# Fitting a nanobody to the abasic site processing protein

On the abasic site processing protein, this nanobody covers a surface made of one face of a helix, neighbouring loops and stretches of β-strand. The surface mixes aromatic and aliphatic side chains with charged ones. All structures and outcomes here are model predictions rather than measurements, so experiments could show different effects on binding.

Target sequence: MCASYGLDPRFTDAELLAAADDAVLEGLRVWAEENAGETVRPTGKNLRNLNPIVVQPETAPTLEPAWWGFLVNGEPAKFPSINTRSERLQDRPGGAKTRAIVPATSWYEMQKPSRQWNEFIVDDGALFGMAAVTQRGRTTDGAWFTCYSIVMRPAPAHLVELHDRMPLLIPPSLSRDWLTAPATREIIDEAVIASDEMAARVQARPRP

Starting nanobody: EVQLVESGGGLVQAGGSLRLSCVASGILPDNAELAWYRQPPGNERDWVATIKGKAILYADSVKGRFTVSRDNAKNTLYLQMNSLEPEDTATYYCWDVNNDIWGQGTLVTVSS

Folding the sequences together gives this model.
């Protein structure tokens, strides 16, 4: 289960986060700087953080603050719905009716049984995009927020020994369709296939 | 306990301008996550803009027309609203995201 990721403001290579114009990229960098290099964590009852995600409600991609994790009874949940299995979306594409791309420079997973935390990066720390599905959540006090869940796929052979799941990485060539195409099994299948080239570029290292 | 109080709402004709203020009763960190939301009559409360230090994000519907700013010395969050449209009619709320504290709201009515 991916429960934390990094957004390091010092990224120099942003070509992997396609469809982002200079304004979106500058917004991400300033946001990451104001986050003081802290790891992005799920939104919870005791931590009501908003995280920037890329959406395309109209003709151009834009940044929107969103809650990581779907609501349960109008409240952030501790564990469920921060990740969504790609296989479930393949079976039920309606779960991907609305989608986003989560910008990141790293994610973290604990290897078992050693309990070693590992940091996963692409191209020595490039800015990349993780697939997400979204919902509008309504809190018990009547506010509406965009909530997101990171799509997870089976890890490829070179990473599976570290962890058996990984974020579904969206390459530049699929970014527009991931954000805008109708929710069908076809778009999910294409995303899983296209993510293989991104997964081949993933590097892992121990996290201190 | 921090409290937030919005002000500056009122009746304005389409094309007009208003400046909303949100005053906090306590000291907020310079990089606190603060937001403006609005609730149109009969509708849900929707996102308008968020500020975290120097980072500012806007909803597409208000980009280029609304500007968020913050005066840390006065513990005040501002929303400058220009080129107002009837669709901007709503109760506007400020929100301290990190502490989950909402203000009481201030009503903006834009007439055609």
């Amino acid at each position: 289960m991916c429960a934390s990721y990094g957004l390091d403001p010092r990224f120099t290579d942003a070509e992997l986060l396609a469809a982002a114009d200079d304004a979106v990229l500058e917004g991400l960098r300033v946001w990451a700087e104001e986050n003081a290099g802290e790891t992005v964590r799920p939104t919870g009852k005791n931590l009501r953080n908003l995280n920037p995600i890329v959406v395309q409600p109209e003709t151009a991609p834009t940044l929107e603050p969103a809650w990581w994790g779907f609501l349960v009874n109008g409240e952030p949940a501790k564990f469920p719905s921060i990740n969504t299995r790609s296989e479930r979306l393949q079976d039920r594409p309606g779960g991907a009716k609305t989608r986003a791309i989560v910008p990141a420079t790293s994610w973290y997973e604990m290897q078992k049984p050693s309990r070693q935390w590992n940091e996963f990066i692409v191209d020595d720390g490039a800015l990349f995009g993780m697939a997400a599905v979204t919902q509008r959540g309504r809190t018990t006090d009547g506010a509406w927020f965009t909530c997101y869940s990171i799509v997870m796929r089976p890890a490829p052979a070179h990473l599976v020994e570290l962890h058996d799941r990984m974020p579904l990485l969206i390459p530049p060539s699929l970014s527009r369709d991931w954000l805008t195409a109708p929710a069908t099994r076809e778009i999910i299948d294409e995303a899983v296939i296209a993510s293989d080239e991104m997964a081949a570029r993933v590097q892992a290292r121990p996290r201190p | 306990e921090v409290q937030l109080v919005e002000s500056g709402g009122g009746l304005v004709q389409a094309g007009g301008s208003l400046r909303l203020s949100c005053v906090a009763s306590g000291i907020l960190p310079d990089n606190a996550e603060l937001a403006w939301y609005r609730q149109p009559p009969g509708n849900e409360r929707d996102w308008v803009a968020t500020i975290k230090g120097k980072a500012i994000l806007y909803a597409d519907s208000v980009k280029g027309r609304f500007t968020v700013s913050r005066d840390n010395a006065k513990n005040t969050l501002y929303l400058q609203m220009n080129s107002l449209e009837p669709e901007d009619t709503a109760t506007y709320y400020c929100w301290d995201v990190n502490n989950d504290i909402w203000g009481q709201g201030t009503l903006v009515t834009v007439s055609s």

Numbering runs sequentially along each chain and follows no antibody scheme. Substitutions are always in the nanobody, and target residues are labelled as such. Each candidate is made from, and compared with, the current lead, which is initially the starting nanobody.

## The helix face and the adjoining loop

The first candidate combines K52L in CDR2 with V97D in CDR3, and predicted affinity falls sharply. In the lead, K52 lies against target W31, E34 and N35, while V97 touches target L50. Leucine gives up a positive charge near an acid, and aspartate brings a charge to a nonpolar contact. Either could be costly, but the candidate has no reliable modelled placement to inspect.

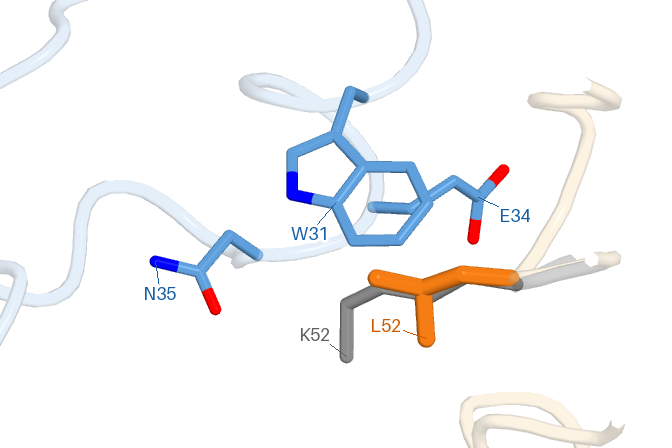
K52L laid onto the earlier design's pose near target W31, E34 and N35, with the old side chain gray, the new one orange and target residues blue. Only one of the repeated predictions is pictured each time, with dashes for its possible hydrogen bonds; the discussion ignores those that don't recur across predictions.

K52Y with V97Q is predicted to be strongly deleterious, and the complex is again unresolved. Tyrosine lacks lysine's flexibility and charge, while glutamine is a more polar partner than valine for target L50. Their effects cannot be separated.

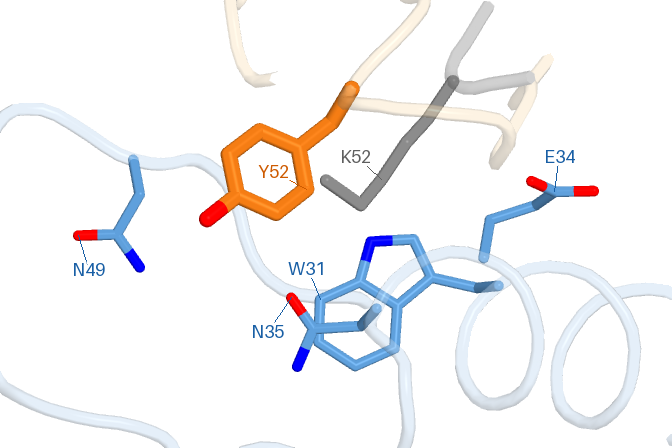
K52Y with target W31, E34, N35 and N49.

Pairing N31L in CDR1 with D100R brings a large fall in predicted affinity. The lead's N31 hydrogen-bonds to the backbone of target E34, which a leucine side chain cannot do. Its D100, in CDR3, forms a salt bridge with target R48, though it also sits near target D141. Arginine would turn that bridge into repulsion, but no dependable pose confirms this.

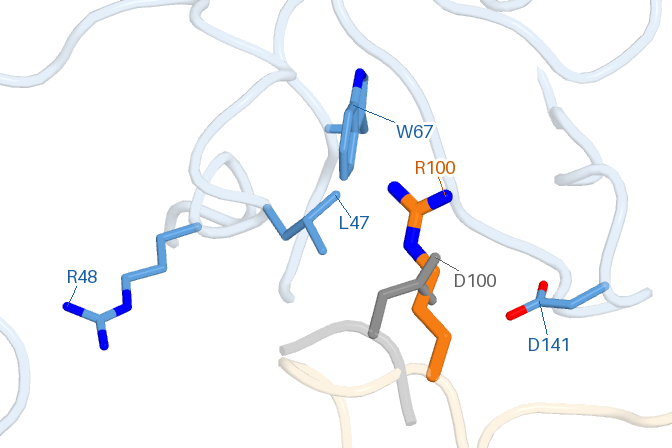
D100R with target L47, R48, W67 and D141.

With G53R and L57F, both in CDR2, predicted affinity drops steeply and the model cannot settle on a complex. G53 only grazes target E34, whereas L57 nestles among target W31, L63 and P65. A rigid ring may fit that site poorly, or the loop may need glycine's backbone freedom.

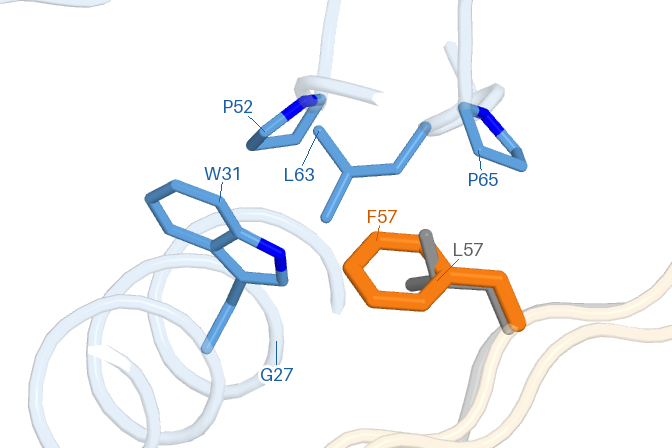
L57F with target G27, W31, P52, L63 and P65.

N31A together with A55L is predicted to be deleterious. Alanine loses N31's hydrogen bond to target E34. L55 keeps A55's contacts with target V30 and W31 and also reaches target G27. Elsewhere, E33 loses its hydrogen bond to the backbone of target L50, T50 leaves target W31, and E44's salt bridge to target R138 breaks. Such scattered losses suggest that the whole nanobody shifts.

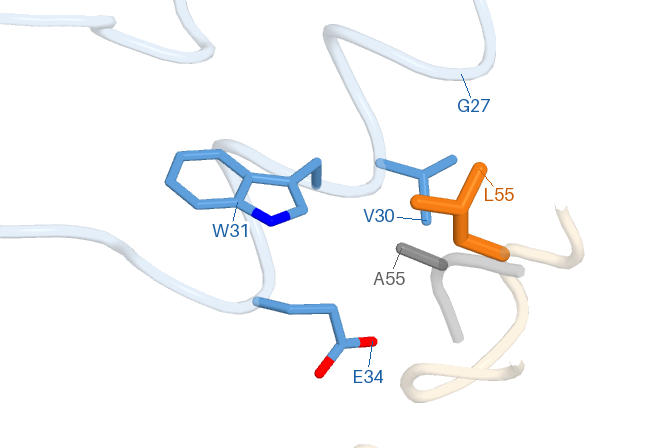
A55L with target G27, V30, W31 and E34.

Predicted affinity also falls for T50F plus G53Y in CDR2. F50 trades threonine's contact with target W31 for target L50 and P65, and Y53 rests against target E34. K52 gains a hydrogen bond to target N35 but loses its packing against the helix, and E44 loses its bridge to target R138. The added rings may cost more than their new contacts repay.

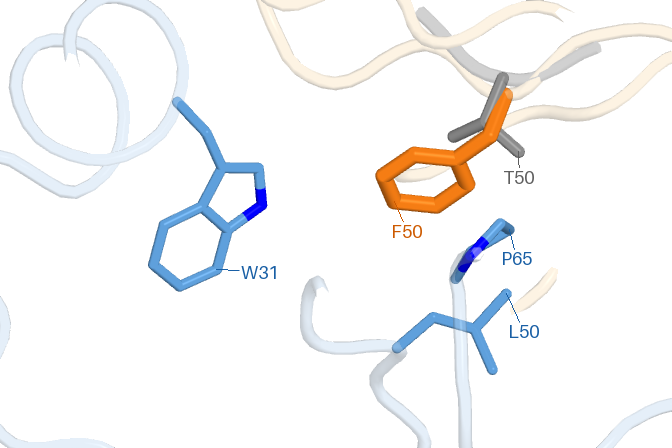
T50F with target W31, L50 and P65.

## CDR2 and CDR3 around the hydrophobic patch

For K54M with D100E, the predicted effect is strongly deleterious, with no trustworthy pose. K54, in CDR2, hydrogen-bonds to target E34 through its backbone, so methionine could keep that bond, although it removes a nearby positive charge. Glutamate preserves D100's charge but adds length, which might misalign the bridge to target R48.

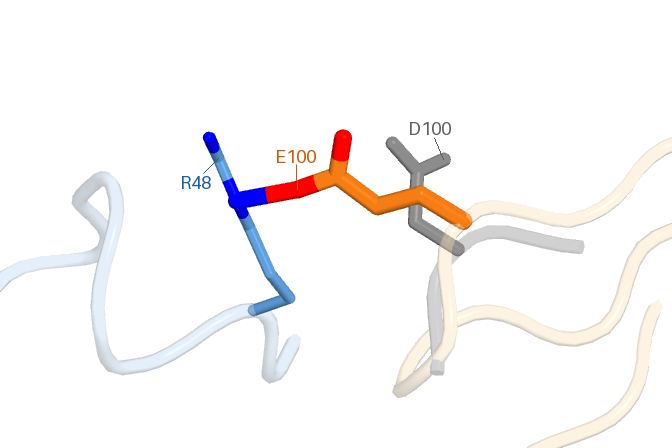
D100E with target R48.

A55Y and W95V together lower predicted affinity greatly, leaving the binding geometry uncertain. Tyrosine needs far more room than alanine beside target V30 and W31. In CDR3, valine is too small to cover target L50, W67 and F145 as W95 does. Crowding and a cavity are both plausible causes.

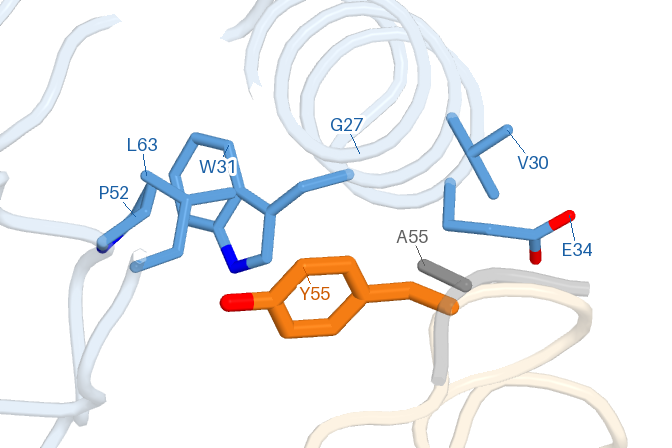
A55Y with target G27, V30, W31, E34, P52 and L63.

The next candidate carries K52E and D100E, and its predicted affinity is far lower. Glutamate at 52 would face target E34 with a like charge, but there is no reliable pose to check. D100E has now accompanied two large losses without being tested alone.

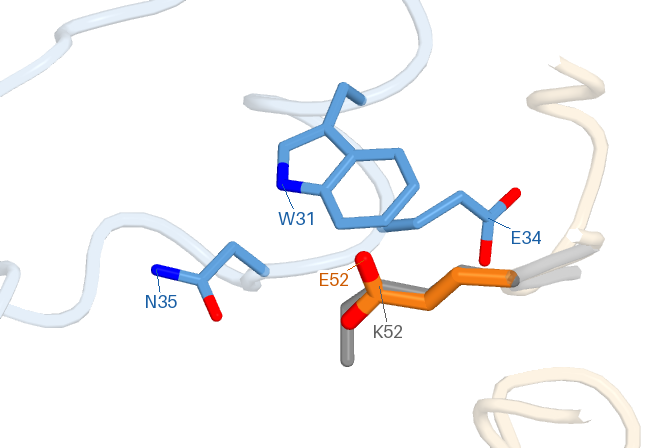
K52E laid onto the earlier design's pose, with target W31, E34 and N35.

T50P with L57I is predicted to be highly deleterious, and no convincing complex emerges. Both original residues touch target W31. Proline removes a backbone hydrogen-bond donor and may distort the nanobody's strand, while isoleucine branches closer to the backbone than leucine does.

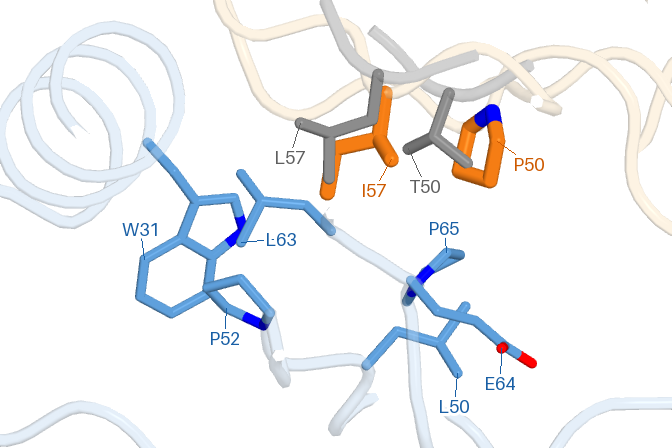
L57I and T50P with target W31, L50, P52, L63, E64 and P65.

G53K, on its own, makes predicted affinity plunge. Lysine might seem a natural partner for target E34, which G53 only skims, yet the model finds no secure placement. This isolated substitution suggests that glycine matters for the loop's shape.

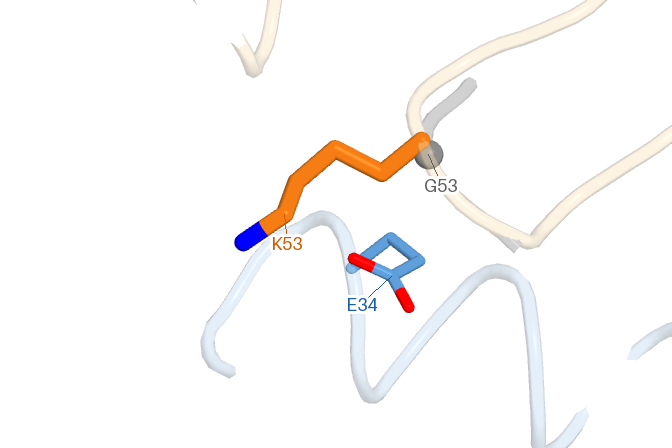
G53K with target E34.

## CDR1 and CDR3 at the target's loop

With E33L in CDR1 and V97N, predicted affinity rises, and this candidate becomes the current lead. E33 touched target W31 and hydrogen-bonded to the backbone of target L50, whereas L33 makes nonpolar contact with both. N97 exchanges valine's contact with target L50 for hydrogen bonding to target R48. Removing a charge from hydrophobic surroundings may outweigh the contacts that K52 loses with target N35 and W95 with target W67.

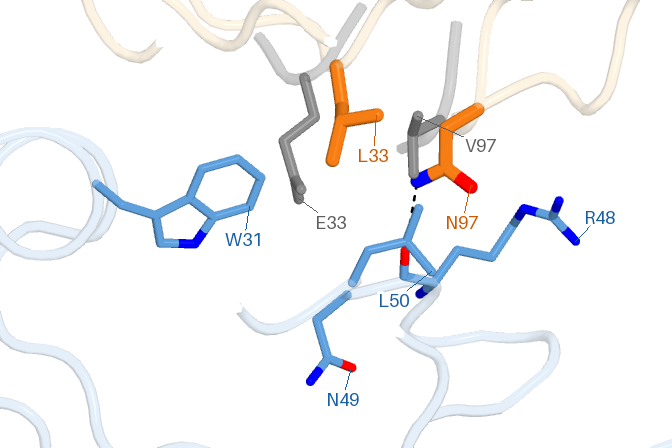
E33L and V97N with target W31, R48, N49 and L50.

The reversion N97V is predicted to be beneficial and is carried forward. Valine regains target L50 while keeping a backbone hydrogen bond to target R48. L33 adds target N49 and K52 recovers target N35, although W95 leaves target L50. The current lead now differs from the start only by E33L, which isolates that substitution as a predicted gain.

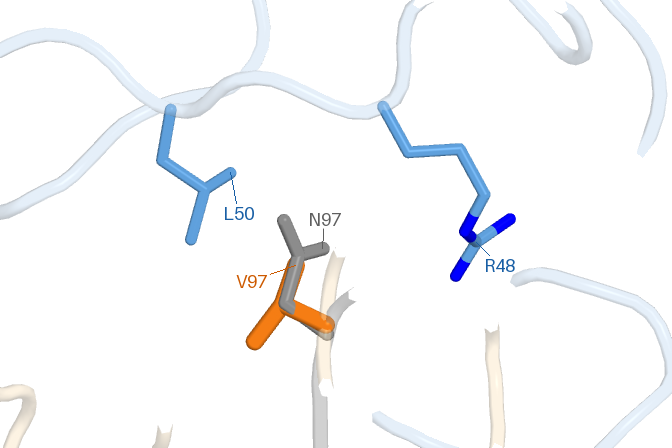
N97V with target R48 and L50.

## CDR2 along the helix

Combining L28I in CDR1 with A55F lowers predicted affinity. Neither residue at 28 makes lasting contact with the target. F55 reaches target G27 and keeps target W31 but leaves target V30, while L33 and T50 both lose target W31. The ring may be wedging its neighbours off the helix.

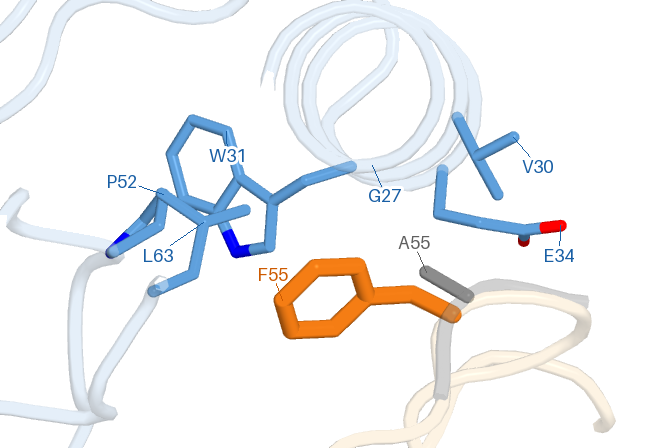
A55F with target G27, V30, W31, E34, P52 and L63.

G53N alone is predicted to be severely deleterious. Asparagine does touch and hydrogen-bond to target E34, but K54 loses its backbone bond to that residue and T50 leaves target P65. New bonds from K52 to target N35 and from R45 to target W144 evidently do not compensate. As with G53K, replacing glycine may disturb the loop.

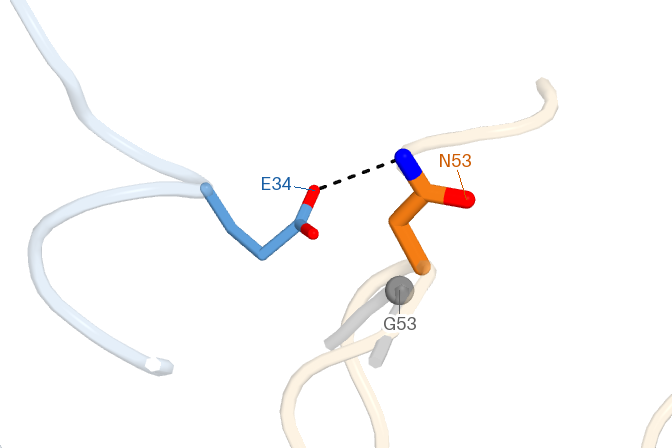
G53N with target E34.

Predicted affinity rises for T50V with I56K, and both enter the current lead. Valine is about threonine's size, with a methyl in place of the hydroxyl, and it keeps target W31 and P65 while adding target L50. Framework Y37 gains target F145 and R45 bonds to the backbone of target W144, though V97 loses its bond to target R48 and D60 nears the like-charged target E58. Position 56 has no persistent target contact before or after, so valine is the likelier cause, but neither substitution is tested alone.

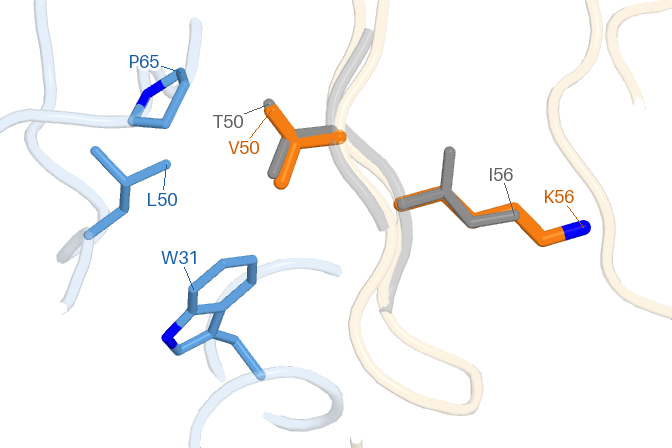
T50V and I56K with target W31, L50 and P65.

A55M by itself causes a large fall in predicted affinity. Methionine keeps target W31 but loses target V30, and L33, V50 and L57 all separate from target W31. Like the leucine, tyrosine and phenylalanine tried here, it is probably too large for the space.

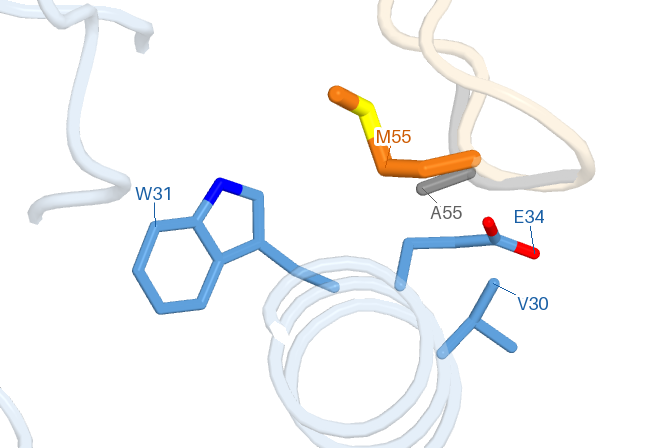
A55M with target V30, W31 and E34.

## What this target wants

The best design carries E33L, T50V and I56K. Its interface is modelled with confidence, and its predicted affinity is far above that of the start.

Final nanobody: EVQLVESGGGLVQAGGSLRLSCVASGILPDNALLAWYRQPPGNERDWVAVIKGKAKLYADSVKGRFTVSRDNAKNTLYLQMNSLEPEDTATYYCWDVNNDIWGQGTLVTVSS

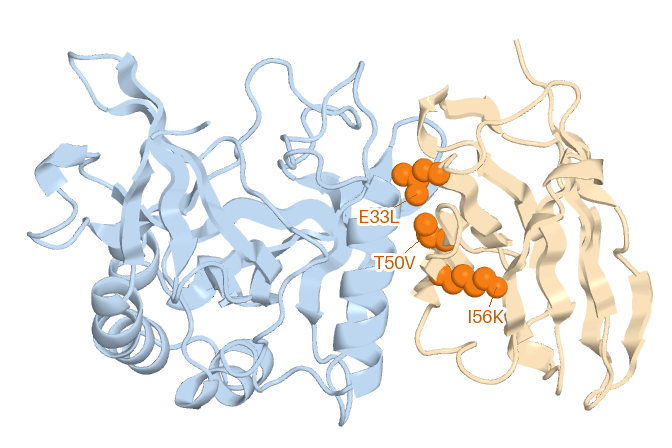
The whole final complex, with the target pale blue, the nanobody pale orange and side chains that differ from the start as orange spheres.

The predictions favor compact nonpolar side chains around target W31, L50 and P65, supplied by the nanobody's L33, V50, A55, L57 and V97. They favor glycine at nanobody position 53 and alanine at 55. They also support keeping K52 and K54 near target E34, D100 opposite target R48, and W95 against target F145, although these positions were only changed in pairs.

The framework carries the rest of the modelled interface and was never varied. Its acidic E44 and D46 pair with target R138 and R136, R45 makes backbone bonds with target G142 and W144, and aromatic Y37, W47 and W102 lie against the target's strands.

The predictions argue against bulk along the helix, a charge at nanobody position 33, and any new contact that comes at the cost of packing around target W31.